Client: The site has a leucine in a loop, with a proline starting a helix just beyond it. It belongs to bacterial PurS, a subunit of phosphoribosylformylglycinamidine synthase, and I have a 72-residue minibinder for it.

Target sequence: MRVTVLVRPKEGILDPQGEAVQGSLRKLGFAVGGARVGRLVDLEVEASSEQDARDQAERMCQELLANPLIESFEVEVEVEVEVEGGGA

Starting binder: ENAFLRFLDRRKERMLAAVKDPDKRDFLKRAKAQYRDIYREALASGDLKQAARLEDYIAPAFAFIEREMINN

Co-folded model of the target and the binder:
Amino acid sequence: MRVTVLVRPKEGILDPQGEAVQGSLRKLGFAVGGARVGRLVDLEVEASSEQDARDQAERMCQELLANPLIESFEVEVEVEVEVEGGGA
Amino acid sequence: ENAFLRFLDRRKERMLAAVKDPDKRDFLKRAKAQYRDIYREALASGDLKQAARLEDYIAPAFAFIEREMINN
């Protein structure tokens, strides 16, 4: 099953990378109010169901992919993509 | 003493000397203070695993921003 994990800084947490991006974009002439920089992690998870894939990915976030002190995460399971990729 | 807190303090002094934009200097001061407080809270609560993971995130993030603010 293909799983997409989106990791973002939690609301209220200052984001140094976002501040740098904002500064660089403003130097290029773009009118931005602010930027928040996150990560997208695409995973192929061996799971018995959509919920099983989700549970495993959430554990991966808590153990490695996100720092729970400063980051939030979202897990999206794409069962249809897994079906299309499974034929090989 | 904690090596990560010494790293933050050392970088703070160098960055304040190098970064001219007062808004960026204020951001760096506030961000380092916020992360130091979060780190100390994690240590105080015994959450050593998450404190260590915070170190792995913060050090390169501030090194990257410092490079961007000085080189621009």

Consultant: That is target Leu14, which meets the binder's second helix. The structures here are models, and every verdict on binding is a prediction from a computed interface, never a measurement. We compare each mutant with the reference, the best design so far.

Client: Does K24E with A51R damage the interface?

Consultant: Yes, binding likely suffers. Binder Lys24 forms a salt bridge with target Glu19, and Ala51 grazes target Leu69. Glutamate could repel Glu19, but the mutant cannot be placed reliably, so neither replacement can be singled out.

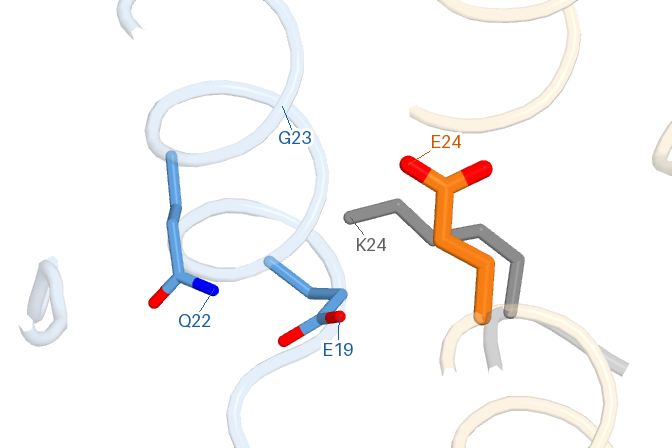
K24E near target Glu19, Gln22 and Gly23, with the old side chain gray, the new one orange and target residues blue. The close-ups each come from a single predicted structure, whose polar contacts are dashed; a bond that most other predictions lack is treated as absent in the text.

Client: I65R with N72S would impair recognition. True?

Consultant: True, by prediction. Binder Ile65 rests on target Pro16, Gln17 and Ala20, while Asn72 touches target Lys27. Arginine may suit that largely nonpolar patch poorly, though no dependable pose emerges to show it.

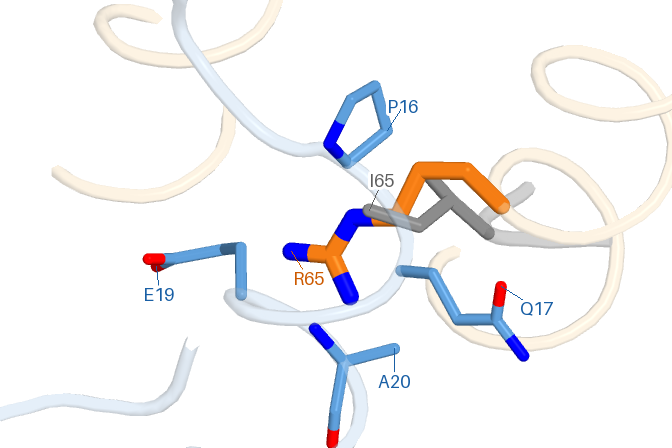
I65R near target Pro16, Gln17, Glu19 and Ala20.

Client: Evaluate I38T: better, worse or equivalent?

Consultant: A worse binder is predicted. Binder Ile38 packs against target Leu69 and Ile70. The new pose is uncertain, but the smaller, more polar threonine probably covers that hydrophobic pair less well.

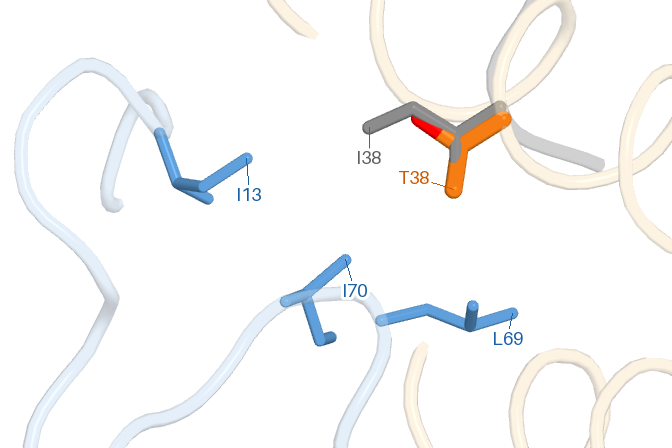
I38T near target Ile13, Leu69 and Ile70.

Client: Would A51D with N72S harm binding?

Consultant: Yes, it likely would. Aspartate puts a charge near target Leu69, and serine replaces the binder residue touching target Lys27. Without a trustworthy model of the complex, the cause stays open.

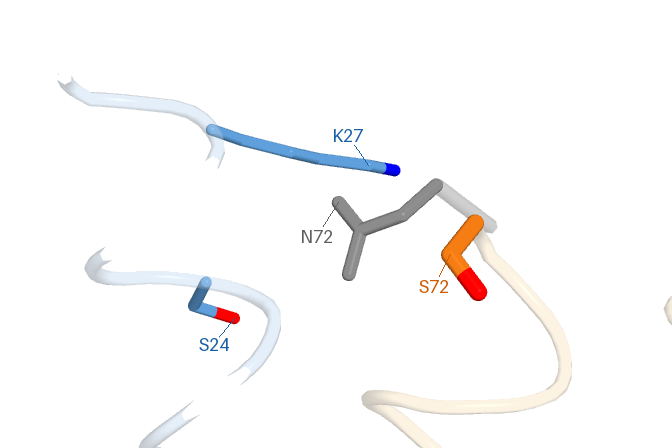
N72S near target Ser24 and Lys27.

Client: A51V with Y57V would weaken recognition. True?

Consultant: True, in the prediction. Binder Tyr57 lies against target Ile70, which valine may struggle to reach, and position 51 gains bulk near target Leu69. The binding arrangement is again unresolved.

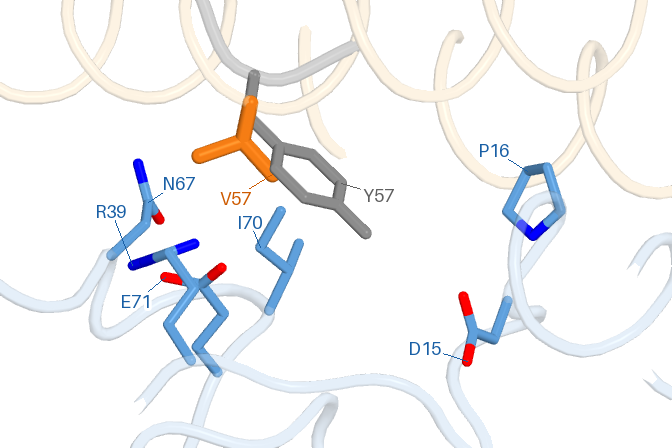
Y57V near target Asp15, Pro16, Asn67, Ile70 and Glu71.

Client: How does A42H with Q50L compare?

Consultant: It is expected to bind worse. Binder Ala42 brushes target Leu69, and Gln50 leans on target Pro68 and Leu69. Both replacements alter the fit around one loop, but no convincing pose shows how.

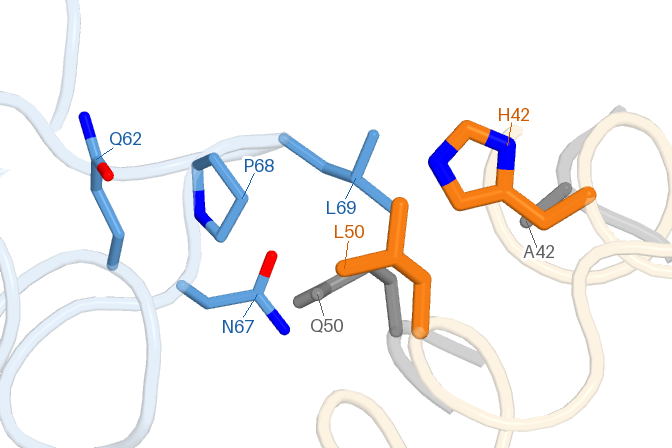
Q50L and A42H near target Gln62, Asn67, Pro68 and Leu69.

Client: Does A31L damage the interface?

Consultant: No, predicted binding improves greatly, and this becomes the reference. Binder Ala31 touches only target Leu14, whereas leucine reaches Pro16 too, plausibly filling a hydrophobic gap. Binder Leu54 also gains target Leu69, and Phe64 gains target Ala20. The benefit comes although binder Tyr35 and Phe62 leave Pro16 and the Lys24 salt bridge breaks.

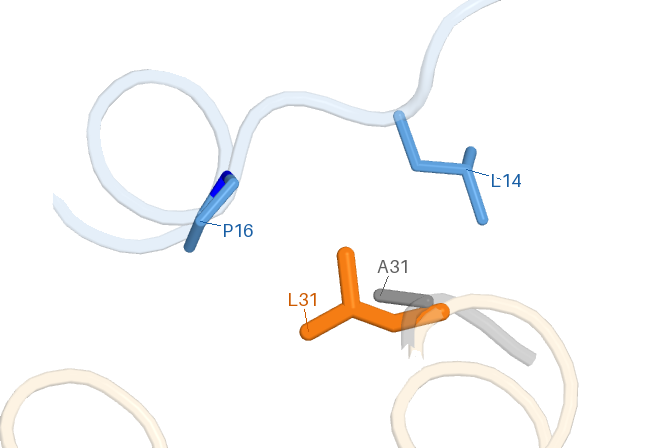
A31L near target Leu14 and Pro16.

Client: A42M would impair recognition. True?

Consultant: True, and the predicted loss is large. Methionine packs against target Leu69, which alanine only skims, but binder Gln50 loses target Pro68 and Leu69, and binder Tyr35 loses target Ile13. Despite gains elsewhere, the extra bulk seems to displace useful contacts.

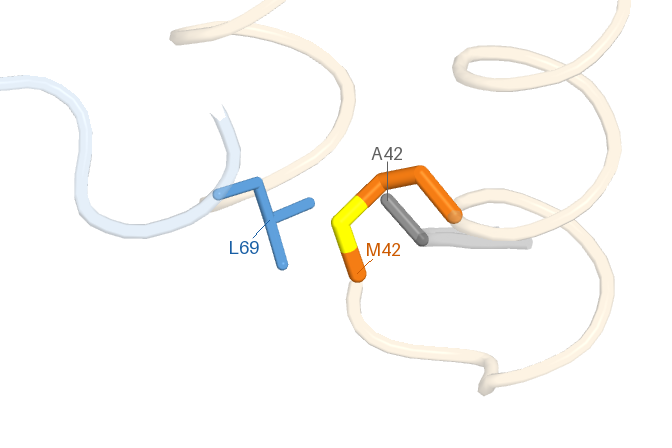
A42M near target Leu69.

Client: Evaluate R30I.

Consultant: A much worse binder, by prediction. Both side chains touch target Leu14, but binder Tyr35 now loses target Ile13 and its hydrogen bond to the Leu14 backbone. Arginine's long, flexible chain may let that loop settle better.

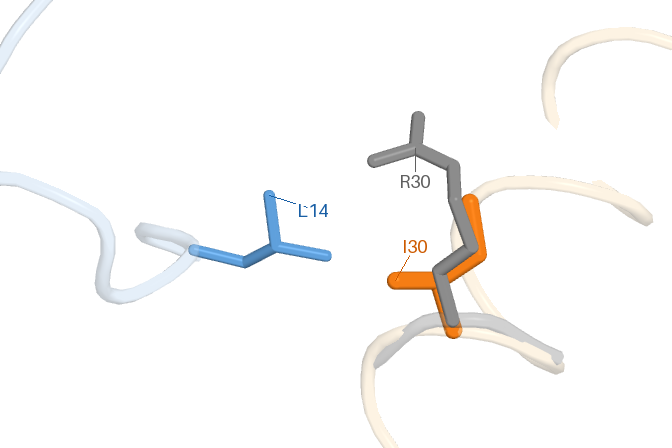
R30I near target Leu14.

Client: Is I38T with F64Y harmful?

Consultant: Yes, binding likely suffers badly. Binder Thr38 keeps target Leu69 but lets go of Ile70, while Tyr64 retains phenylalanine's contacts with target Gln17 and Ala20. Binder Tyr35 again loses Ile13 and its hydrogen bond. I38T is unfavorable alone in the starting design, so it probably contributes here.

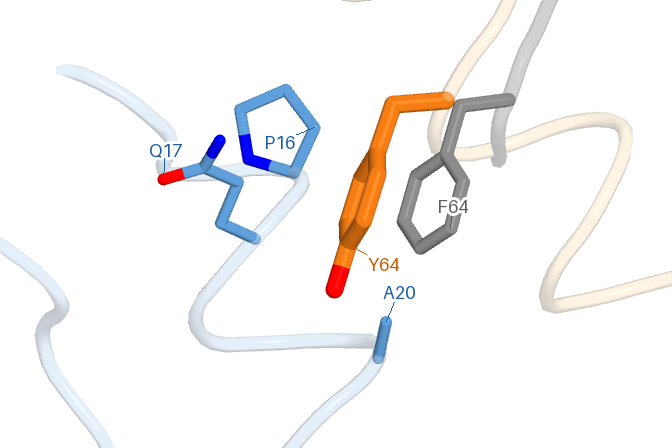
F64Y near target Pro16, Gln17 and Ala20.

Client: R30Y with Q50R would impair recognition. True?

Consultant: True, severely so in the model. Binder Tyr30 hardly reaches target Leu14, and Arg50 keeps target Leu69 but loses Pro68. Target Lys27 also loses a hydrogen bond with binder Asn72 and sits near the like charge of binder Lys24. Either replacement could be responsible.

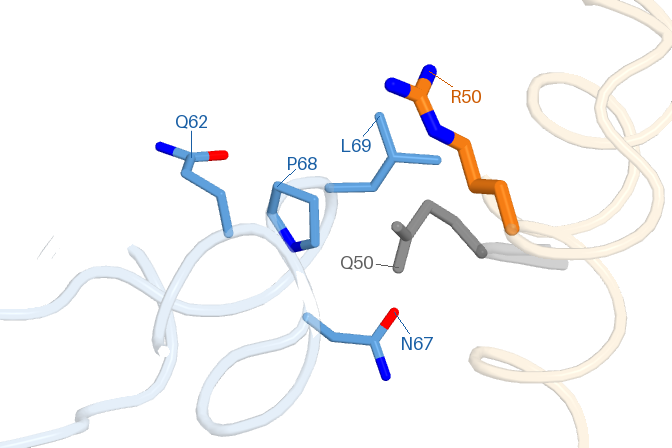
Q50R near target Gln62, Asn67, Pro68 and Leu69.

Client: Is K49H with Y57P better, worse or equivalent?

Consultant: Far worse, as computed. Histidine gives up binder Lys49's salt bridge with target Glu63. Pro57 still touches target Ile70, but proline lacks a backbone NH and may distort the third helix. New hydrogen bonds from binder Gln50 apparently cannot compensate.

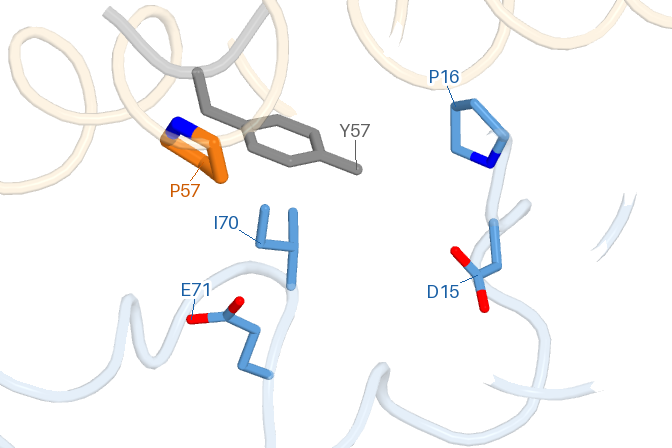
Y57P near target Asp15, Pro16, Ile70 and Glu71.

Client: Does K32Y with M69F damage the interface?

Consultant: No, it likely benefits binding, and both enter the reference. Binder Phe69 packs against target Glu19, which methionine scarcely meets, and binder Phe62 regains target Pro16. Neither side chain at position 32 holds a lasting target contact. The ring lying along glutamate's carbon chain is a plausible explanation, but its effect is not isolated.

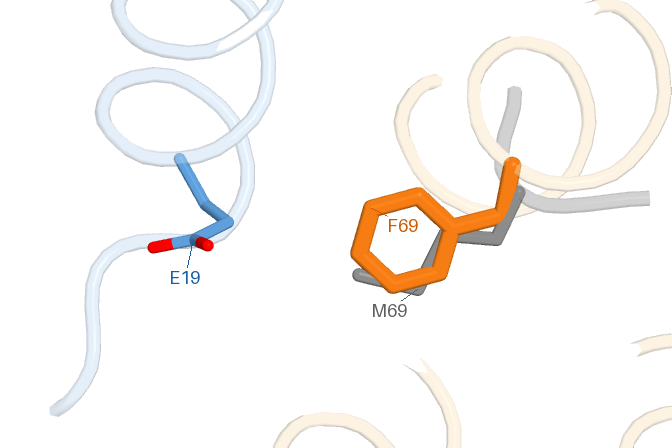
M69F near target Glu19.

Client: L31I with A42I would impair recognition. True?

Consultant: True, predicted binding falls. Binder Ile31 keeps target Leu14 and Pro16, and Ile42 presses on target Leu69. However, binder Phe27 loses Pro16 and Gln50 loses Leu69. That last loss echoes A42M and suggests crowding, though isoleucine's different branching at 31 may also matter.

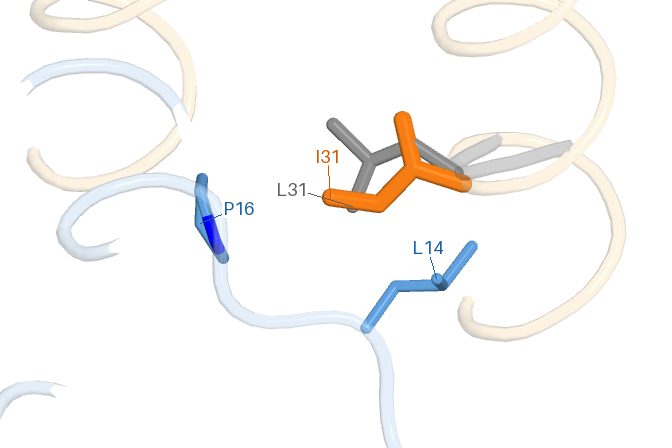
L31I near target Leu14 and Pro16.

Client: Evaluate P60K with I65F.

Consultant: A better binder is predicted, and we carry both forward. Position 60 has no steady target contact either way, and Phe65 gives up isoleucine's hold on target Pro16, Glu19 and Ala20. The gain therefore looks indirect, perhaps from removing a proline within a helix. Binder Lys24 recovers its salt bridge, Tyr57 reaches target Glu71, and Phe64 takes over Pro16 from Phe62, although Ile38 and Gln50 lose target Leu69.

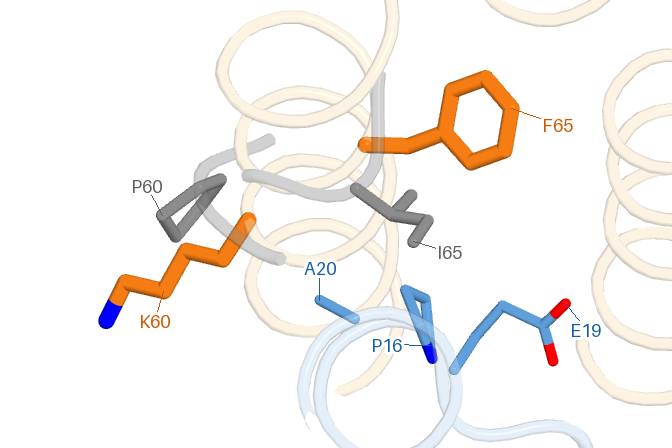
I65F and P60K near target Pro16, Glu19 and Ala20.

Client: Would Y35I with F64W hurt binding?

Consultant: Yes, a large drop is expected. Binder Tyr35 packs against target Ile13 and Ile70 and hydrogen bonds to the Leu14 backbone. Isoleucine has no hydroxyl to offer and only grazes Ile70. Binder Trp64 keeps target Gln17 and Ala20 but loses Pro16, and the Lys24 salt bridge goes. I suspect the missing tyrosine, without being able to separate the two.

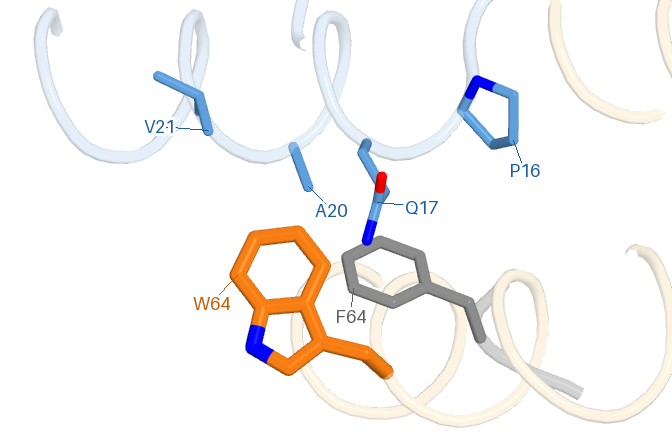
F64W near target Pro16, Gln17, Ala20 and Val21.

Client: K49E with F69W would impair recognition. True?

Consultant: Not true; predicted recognition stays about level, so the reference stands. Binder Lys49 by now barely meets target Glu63, so glutamate has little to lose by making no stable contact. Trp69 adds target Pro16 to phenylalanine's Glu19 and Ala20, with no evident net benefit.

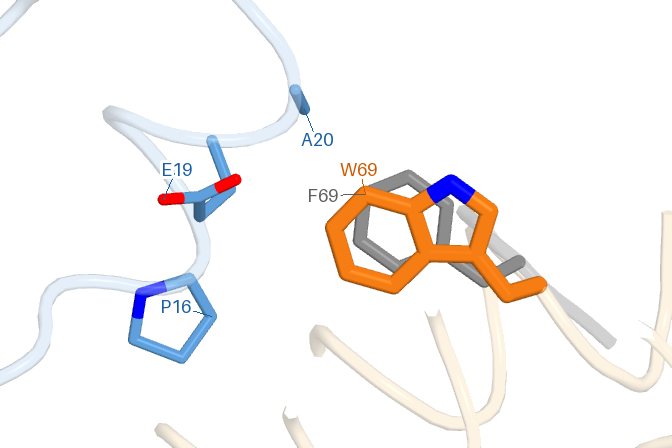
F69W near target Pro16, Glu19 and Ala20.

Client: How does F27Y with R53V compare?

Consultant: It is predicted to be far worse. Binder Tyr27 preserves the packing on target Leu14, Pro16 and Glu19 and adds a hydrogen bond to the Asp15 backbone. Valine, however, forfeits binder Arg53's hydrogen bonds to the backbone of target Gln62, Leu64 and Ala66, and barely reaches Asn67. That lost network is the likelier cause.

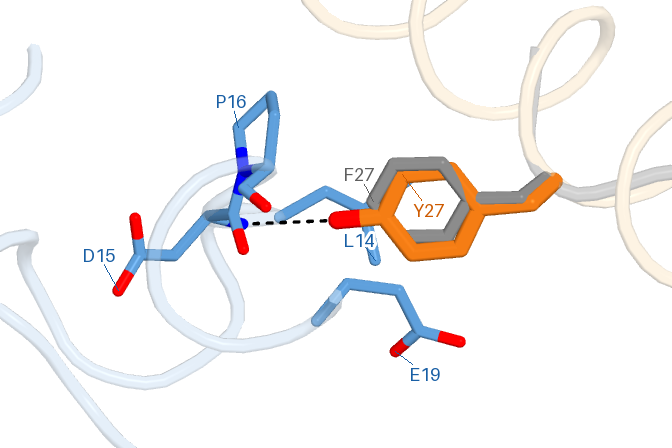
F27Y near target Leu14, Asp15, Pro16 and Glu19.

Client: Does R53Q with F69L damage the interface?

Consultant: Yes, binding likely suffers. Binder Gln53 trades arginine's network for a hydrogen bond to the backbone of target Glu63, presumably lacking the reach and donors to do more. Leucine at binder position 69 loses phenylalanine's contacts with target Glu19 and Ala20, and the Lys24 salt bridge breaks. Both replacements may contribute.

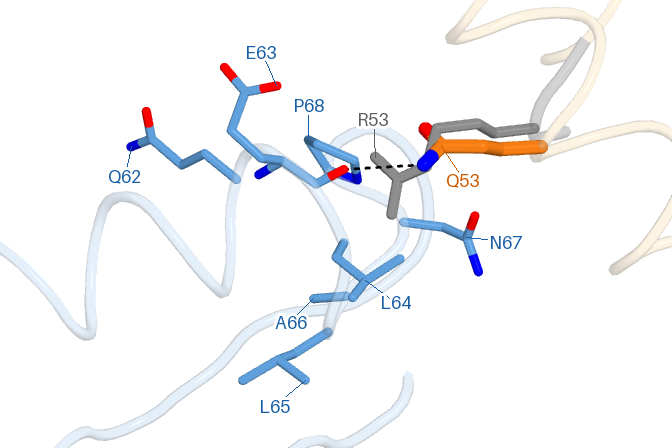
R53Q near target Gln62, Glu63, Leu64, Ala66 and Asn67.

Client: Which design is best overall?

Consultant: The one carrying A31L, K32Y, P60K, I65F and M69F. It has a confidently modelled interface and is predicted to bind far better than the start.

Final binder: ENAFLRFLDRRKERMLAAVKDPDKRDFLKRLYAQYRDIYREALASGDLKQAARLEDYIAKAFAFFEREFINN

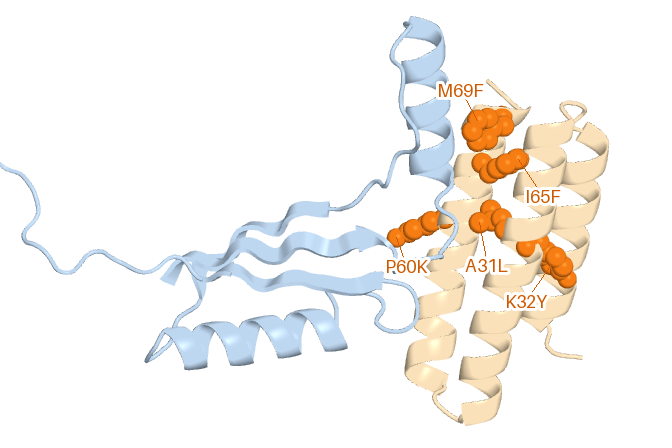
The whole final complex, with the target pale blue, the binder pale orange and side chains that differ from the start as orange spheres.

Client: What does this target want from a binder?

Consultant: The predictions favor nonpolar cover for target Leu14 and Pro16, above all from leucine at binder position 31, flanked by Phe27 and Arg30. Around target Ile70, they favor the hydrophobic surfaces of binder Ile38, Leu54 and Tyr57.

They also favor side chains that hydrogen bond to exposed target backbone: binder Gln34 and Tyr35 at the Leu14 loop, and Arg53 at target Gln62, Leu64 and Ala66. Along the target helix bearing Glu19 and Ala20, the preferred binder has Phe64, an aromatic ring at 69 and a positive Lys24. Much of that evidence comes from paired replacements, so individual roles remain inferences.

On the binder, the predictions argue against enlarging Ala42, replacing Arg30, putting threonine at 38, shortening Tyr35 or Arg53, and probably proline within the third helix. An added contact seems to help only when the surrounding fit can accommodate it.